Interviewer: The target is the TRAM domain of tRNA-2-methylthio-N(6)-dimethylallyladenosine synthase from Helicobacter pylori.

Target sequence: KLEVGKTHVVLVENRREMDNQIVGFEGRSDTGKFIEVTCKEKRNPGELVKVEIISHSKGRLIAAIKG

Starting minibinder: PESPAERRARNRLAREAVRLAFRHNIASPAHRQRVAERIRREVRGLSGRAIREITRQLREFRRRMRELGLIKSESRRANRVVERLLRILREAQ

Backbone model:
């Protein structure tokens, strides 16, 4: 809620896949917050990706790639 | 050529080093020391080529952090963590 609209950098830990299709990735910010990112782009573990938080649900932060 | 096992080990160590540097603000001094000593111990079992690849990945990570503004604006500690890890890797070669 207070995080929506804020920019974070995520260190990619895992790709997210559904039905053998890439649906995004997940990882943690530099402060340890778990962030799920929805995107069609393949991102490898170990990459740093700038994201913007778009929603917060059930203790999960959902983000989109920002650049 | 590098065995699959060595490749997995160097990738794991590279990710561990990057993770430590990235999350420096939430890692306790004791935790940082334990991870650094583990890396020092485990790189002894790697070839020079594998150690150089970890070094390359850590340098690229530092470059990316600078590009994203994370080092200059937020933490001299992150830079010091990276420098310590680079020294450990250099000494292992």
């Amino acid at each position: 809620k207070l995080e929506v609209g804020k920019t974070h950098v995520v260190l990619v830990e895992n790709r997210r896949e559904m039905d053998n299709q890439i649906v995004g990735f997940e990882g943690r910010s530099d402060t340890g917050k778990f962030i799920e990112v929805t995107c069609k782009e393949k991102r490898n573990p170990g990459e740093l990706v700038k994201v913007e938080i778009i929603s917060h649900s059930k203790g999960r932060l959902i983000a989109a790639i920002k650049g | 050529p590098e065995s699959p096992a060595e490749r997995r080990a160097r990738n794991r160590l590279a990710r561990e080093a990057v993770r430590l540097a990235f999350r420096h603000n939430i890692a306790s001094p004791a935790h940082r020391q334990r991870v650094a000593e583990r890396i020092r111990r485990e790189v002894r079992g790697l070839s020079g080529r594998a150690i150089r690849e970890i070094t390359r990945q850590l340098r690229e990570f530092r470059r990316r952090m600078r590009e994203l503004g994370l080092i200059k604006s937020e933490s001299r500690r992150a830079n010091r963590v990276v420098e310590r890890l680079l020294r450990i890797l250099r000494e292992a070669q």

Designer: Every structure and binding outcome here is a prediction from a computed model, with nothing measured.

Interviewer: The first round is R19M, in the binder's first helix, where the arginine lies against target L11. Is the variant a tighter or a looser binder than the starting design?

Designer: Looser, by prediction. Methionine still rests on L11, and a like-charge approach between binder E74 and target D30 disappears, so the contacts don't explain the loss. The start remains the parent, the best design so far, on which the next swap is made.

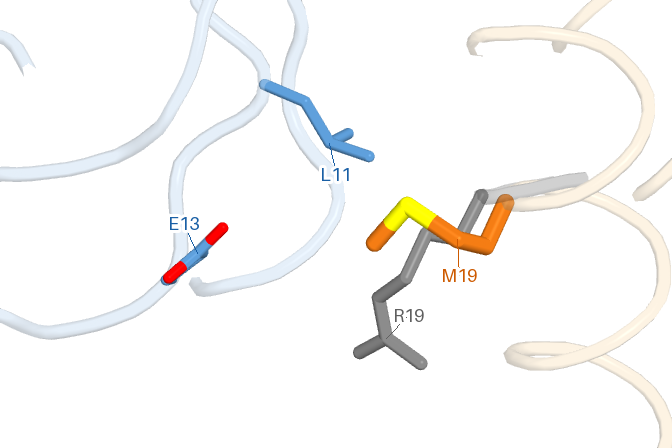
R19M beside target L11 and E13, with the old side chain gray, the new one orange and target residues blue. Dashes in these pictures mark polar contacts in a single prediction; the description keeps to bonds found in a majority of the models.

Interviewer: In the same helix, F22 sits among target V9, L11, S29, D30 and L48. Would the binder bind better or worse after F22M?

Designer: Far worse, the model suggests, and the parent stays. The variant cannot be placed reliably, so there are no new contacts to describe. A flexible methionine probably cannot fill this largely hydrophobic patch as a broad, rigid ring does.

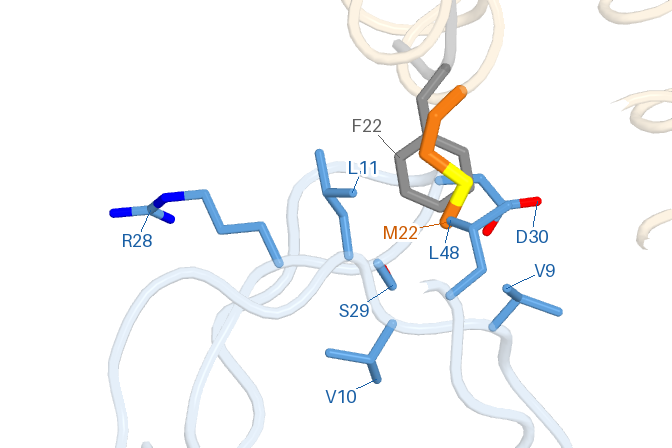
F22M with target V9, L11, S29, D30 and L48 among its neighbours.

Interviewer: Any binding benefit from F22N, which replaces that same ring with a small amide?

Designer: None. It's predicted to be a severe liability and is dropped. Again the binding geometry is uncertain. Asparagine is short and polar, likely a poor cover for the target's valine and leucines.

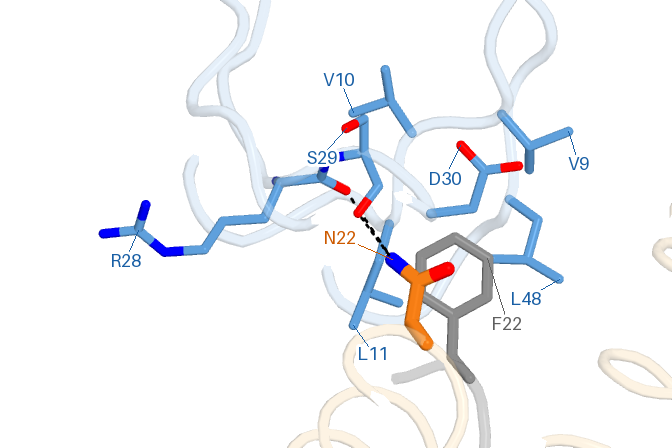
F22N with target V9, L11, S29, D30 and L48 among its neighbours.

Interviewer: Binder R76 lies in a loop and has no lasting contact with the target. Would you expect R76S to destabilise the complex?

Designer: No, the complex is likely stabilised, and this becomes the parent. Serine makes no lasting contact either. Elsewhere, binder F61 reaches target L11 as binder V18 leaves it, and binder E74 no longer sits near target D30. The benefit may be indirect, through a small shift in how the binder sits.

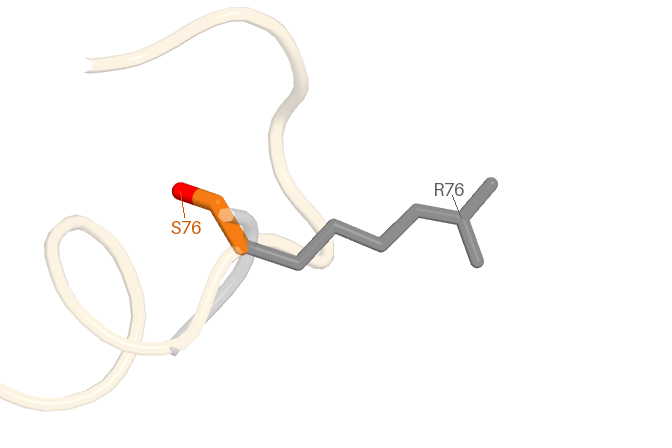
R76S, with no target residue near enough to be drawn.

Interviewer: Binder I26, in helix 1, leans on target T31, and loop residue L70 on target V9. Relative to the parent, is I26V+L70D tighter or looser?

Designer: Looser in the model, so neither swap is kept. V26 still meets T31, and D70 forms a salt bridge with target K50. But binder R23 loses its bridge to target E13, and the contact shifts that came with R76S reverse. The new charge pair may not repay the lost hydrophobic cover on V9, though the swaps aren't separated.

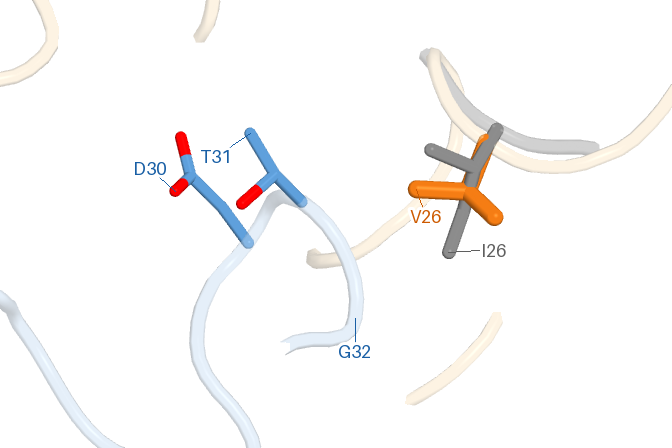
I26V near target D30, T31 and G32.

Interviewer: In helix 3, R64 hydrogen-bonds to the backbone of target L48. Is binding better or worse after R64F?

Designer: Worse, according to the prediction, and the parent stands. Phenylalanine only grazes L48, and its ring cannot donate that hydrogen bond. This plausibly costs more than is gained from a new salt bridge between binder R19 and target E13.

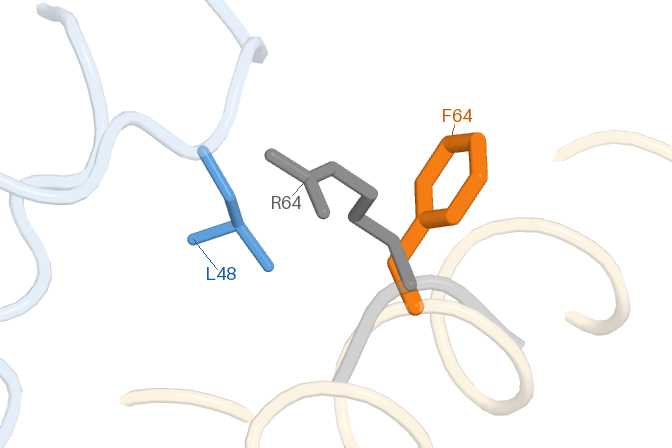
R64F next to target L48.

Interviewer: Neither Q33 in helix 2 nor A78 in helix 4 consistently touches the target. Any benefit from Q33E+A78R?

Designer: No predicted benefit, no harm, and the pair isn't carried forward. E33 stays out of contact, while R78 makes a salt bridge with target D30. Such a bridge may barely repay the cost of taking water from both charges and pinning a long side chain.

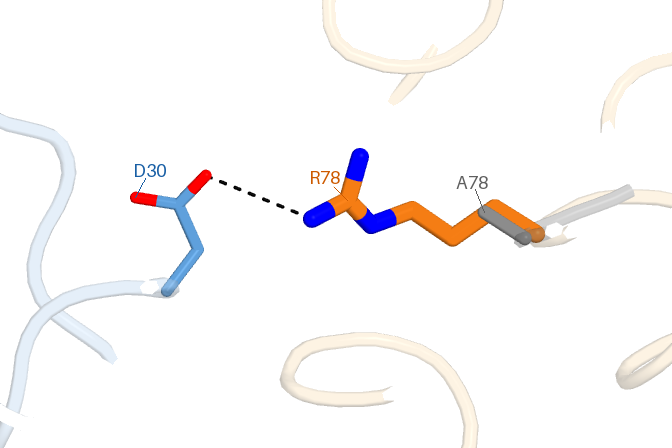
A78R next to target D30.

Interviewer: In the parent, helix 1's R15 rests on target P45 and hydrogen-bonds to its backbone, while helix 3's L68 covers target V9 and L48. Would R15I+L68V destabilise the complex?

Designer: Yes, it is likely destabilised, so the parent is unchanged. I15 loses the hydrogen bond and only brushes P45, and V68 keeps V9 but falls short of L48. Binder R23 also comes off target D30. Both replacements are shorter, and lost reach at either could be responsible.

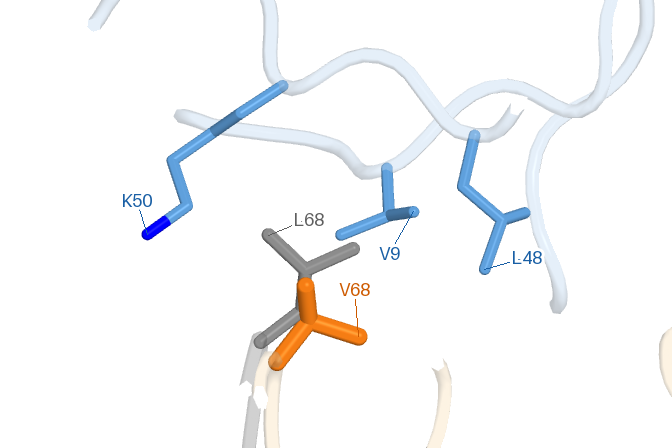
L68V with target V9, L48 and K50.

Interviewer: V18, in helix 1, now has no stable contact with the target. Does V18K make a tighter or a looser binder?

Designer: Tighter, as computed, and it joins R76S in the parent. The lysine lightly touches target L11 and G46. Its length probably lets it reach surface that valine misses, although such faint contacts are only a partial explanation.

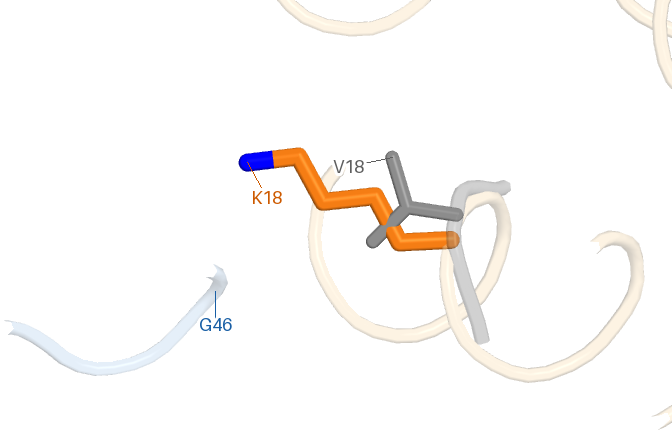
V18K next to target G46.

Interviewer: P1, at the binder's tip, makes no regular contact, and I26 still leans on target T31. Better or worse after P1S+I26G?

Designer: Neither; predicted binding is similar, and the parent stays. Neither new residue holds a contact. Binder R23 leaves target E13 and R28 for G32, and binder R64 loses its backbone hydrogen bond. The I26 side chain seems dispensable, though the contacts don't show why these losses are tolerated.

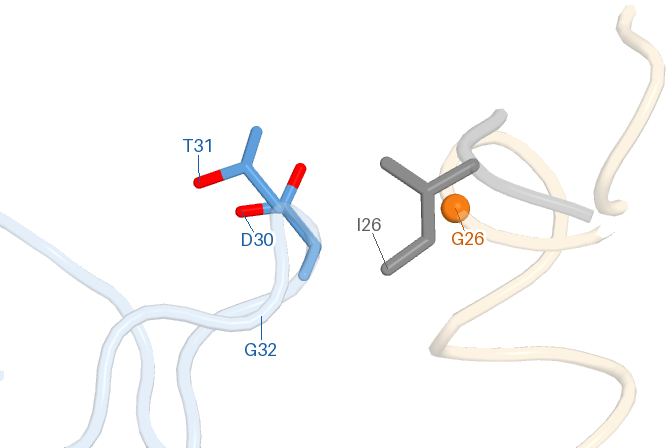
I26G near target D30, T31 and G32.

Interviewer: Binder R15 now just skims target P45, and R19 lies on target L11. Does R15A+R19W bring any benefit?

Designer: None. The pair is a predicted liability and is left behind. A15 is out of contact, W19 hardly reaches L11, and binder R23 loses target E13 and R28. Tryptophan's bulk may fit poorly here, but trimming position 15 could also contribute.

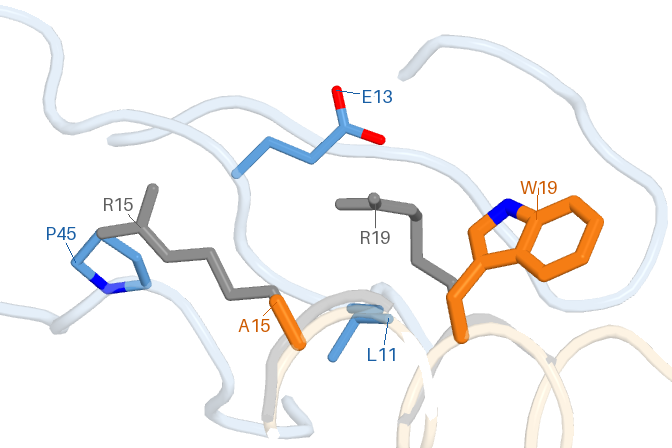
R15A+R19W with target L11, E13 and P45.

Interviewer: On helix 3, F61 presses against target L11 and L48, and L68 against target V9, L48 and K50. Would you expect F61T+L68A to destabilise the complex?

Designer: Yes, the model has it greatly destabilised, and the parent holds. T61 retains only a glancing contact with L48, and A68 with V9. Binder R64's hydrogen bond goes too. Shrinking both side chains probably uncovers much of the hydrophobic face of the target's strands.

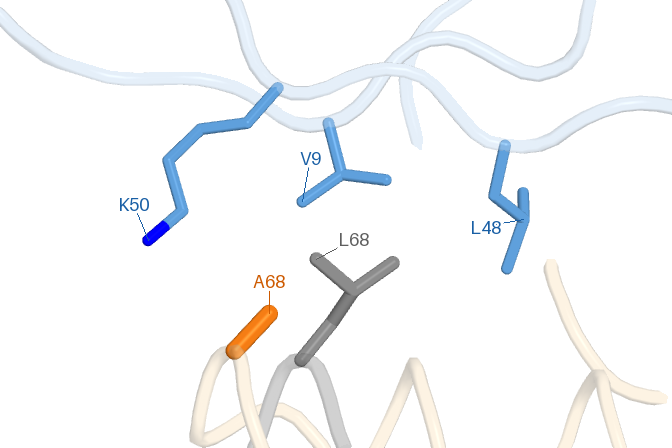
L68A with target V9, L48 and K50.

Interviewer: Binder K18 brushes target L11 and G46, and L68 has those same three partners. Is K18Q+L68V tighter or looser than the parent?

Designer: Much looser, by prediction, so it is set aside. Q18 has no lasting contact, and V68 keeps target V9 and K50 but misses L48. Binder R19 and R23 slip off target L11 and D30 respectively, and binder R64 loses its hydrogen bond. Valine has now missed L48 in two pairings, suggesting that leucine's length matters, though neither round isolates it.

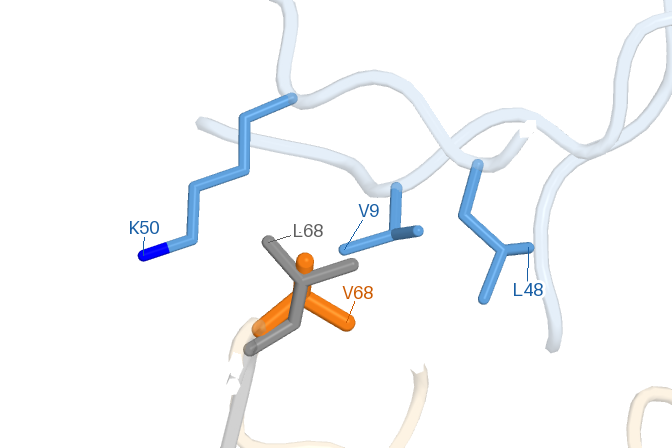
L68V beside target V9, L48 and K50.

Interviewer: With binder I26 on target T31, and F61 on target L11 and L48, would binding be better or worse after I26H+F61L?

Designer: Worse, it appears from the model, and the parent remains. H26 gains a hydrogen bond to T31's backbone, but L61 holds only L48. Binder R19 comes off L11, and binder R64 no longer lies against L48. Since position 26 tolerates even glycine, the smaller side chain at 61 is the likelier cause.

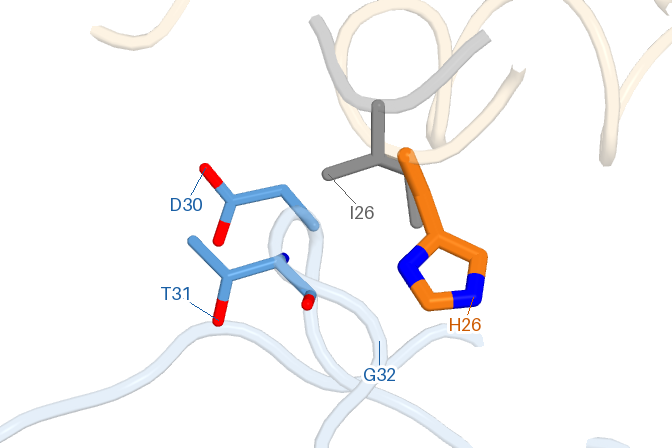
I26H near target D30, T31 and G32.

Interviewer: Any benefit from K18N+F61Y, replacing the lysine that skims target L11 and G46 and the ring that spans target L11 and L48?

Designer: None. It's a large computed liability and isn't kept. N18 falls out of contact, and Y61 keeps L48 but loses L11. Binder R23 also leaves target D30, and binder L68 leaves target K50. Asparagine may be too short, and tyrosine's hydroxyl may displace the ring, but their shares are unknown.

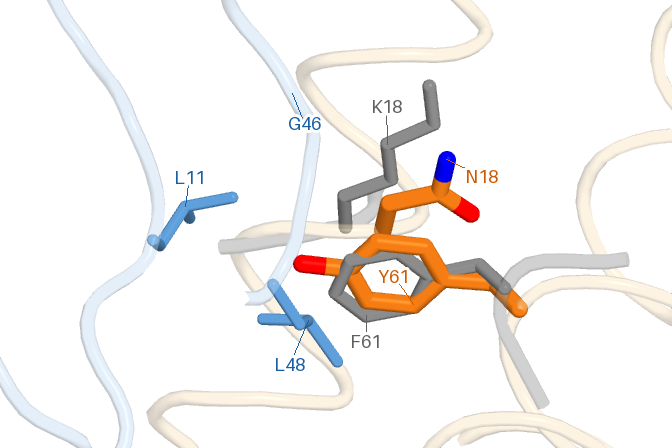
K18N+F61Y with target L11, G46 and L48.

Interviewer: Binder R15 grazes target P45. R23, also in helix 1, bridges to target E13 and lies along target R28, S29 and D30, close to R28's positive charge. Would R15F+R23Q destabilise the complex?

Designer: No, it is likely stabilised, and both swaps enter the parent. F15 settles against target L11, E13, P45 and G46, and binder K18 sits more firmly on G46. Q23 gives up the salt bridge but hydrogen-bonds to S29's backbone and stays against D30. The ring probably buries more surface, while the neutral amide avoids repulsion from R28. Neither can be credited alone.

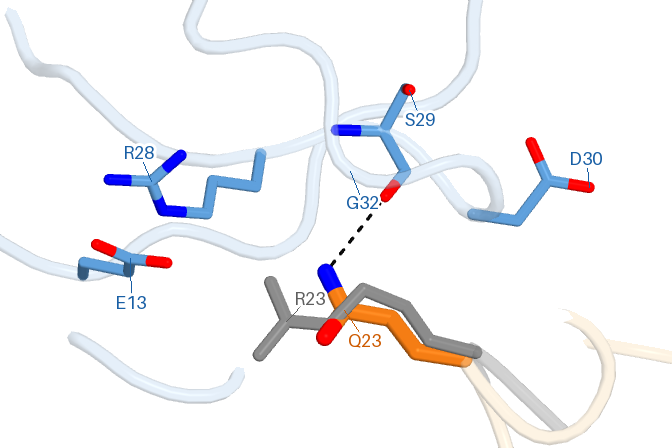
R23Q with target E13, R28, S29, D30 and G32.

Interviewer: Binder Q23 now holds target S29 and D30, and F22 still sits among target V9, L11, S29, D30 and L48. Better or worse after F22D+Q23F?

Designer: Worse, as modelled, so the parent stays. D22 keeps only L11 and D30. F23 lies against target R28, D30 and G32 but cannot make the backbone hydrogen bond. Aspartate likely suits the hydrophobic patch poorly. The drop is milder than with the other swaps at 22, perhaps because F15 or F23 offers support.

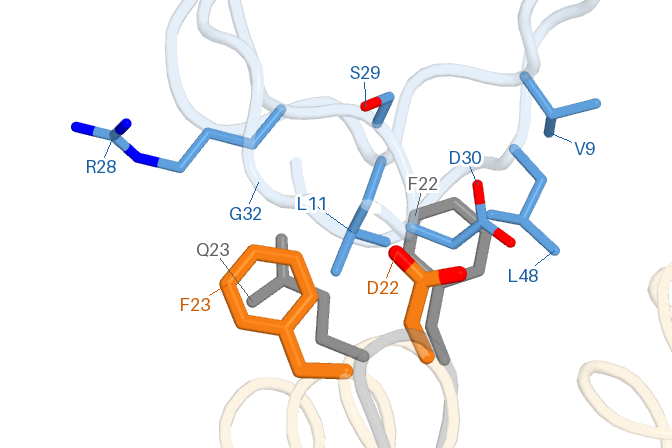
F22D+Q23F with target V9, L11, R28, S29, D30, G32 and L48.

Interviewer: Which design comes out best overall?

Designer: The one carrying R15F+V18K+R23Q+R76S. It is predicted to bind far better than the start, with a confidently modelled interface.

Its sequence: PESPAERRARNRLAFEAKRLAFQHNIASPAHRQRVAERIRREVRGLSGRAIREITRQLREFRRRMRELGLIKSESSRANRVVERLLRILREAQ

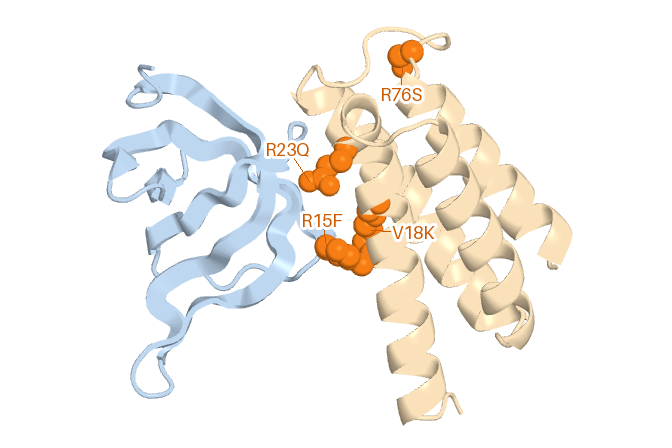
The whole final complex, with the target pale blue, the binder pale orange and side chains that differ from the start as orange spheres.

Interviewer: So what does this target want from a binder?

Designer: The predictions favor broad hydrophobic cover of target V9, L11 and L48, supplied by binder F22, F61 and L68, with L70 alongside. The evidence is clearest for phenylalanine at 22, since the others change only in pairs. Around that core, they favor an aromatic ring at binder position 15 together with a neutral hydrogen-bonding residue at 23, a long lysine at 18, and arginines at 19 and 64, the latter reaching the target's backbone. Serine is preferred to arginine at loop position 76, while position 26 looks permissive.

They disfavor shrinking the core side chains or making them polar or charged. A new salt bridge or hydrogen bond is no assurance of better predicted binding, especially when it arrives with a loss of hydrophobic cover.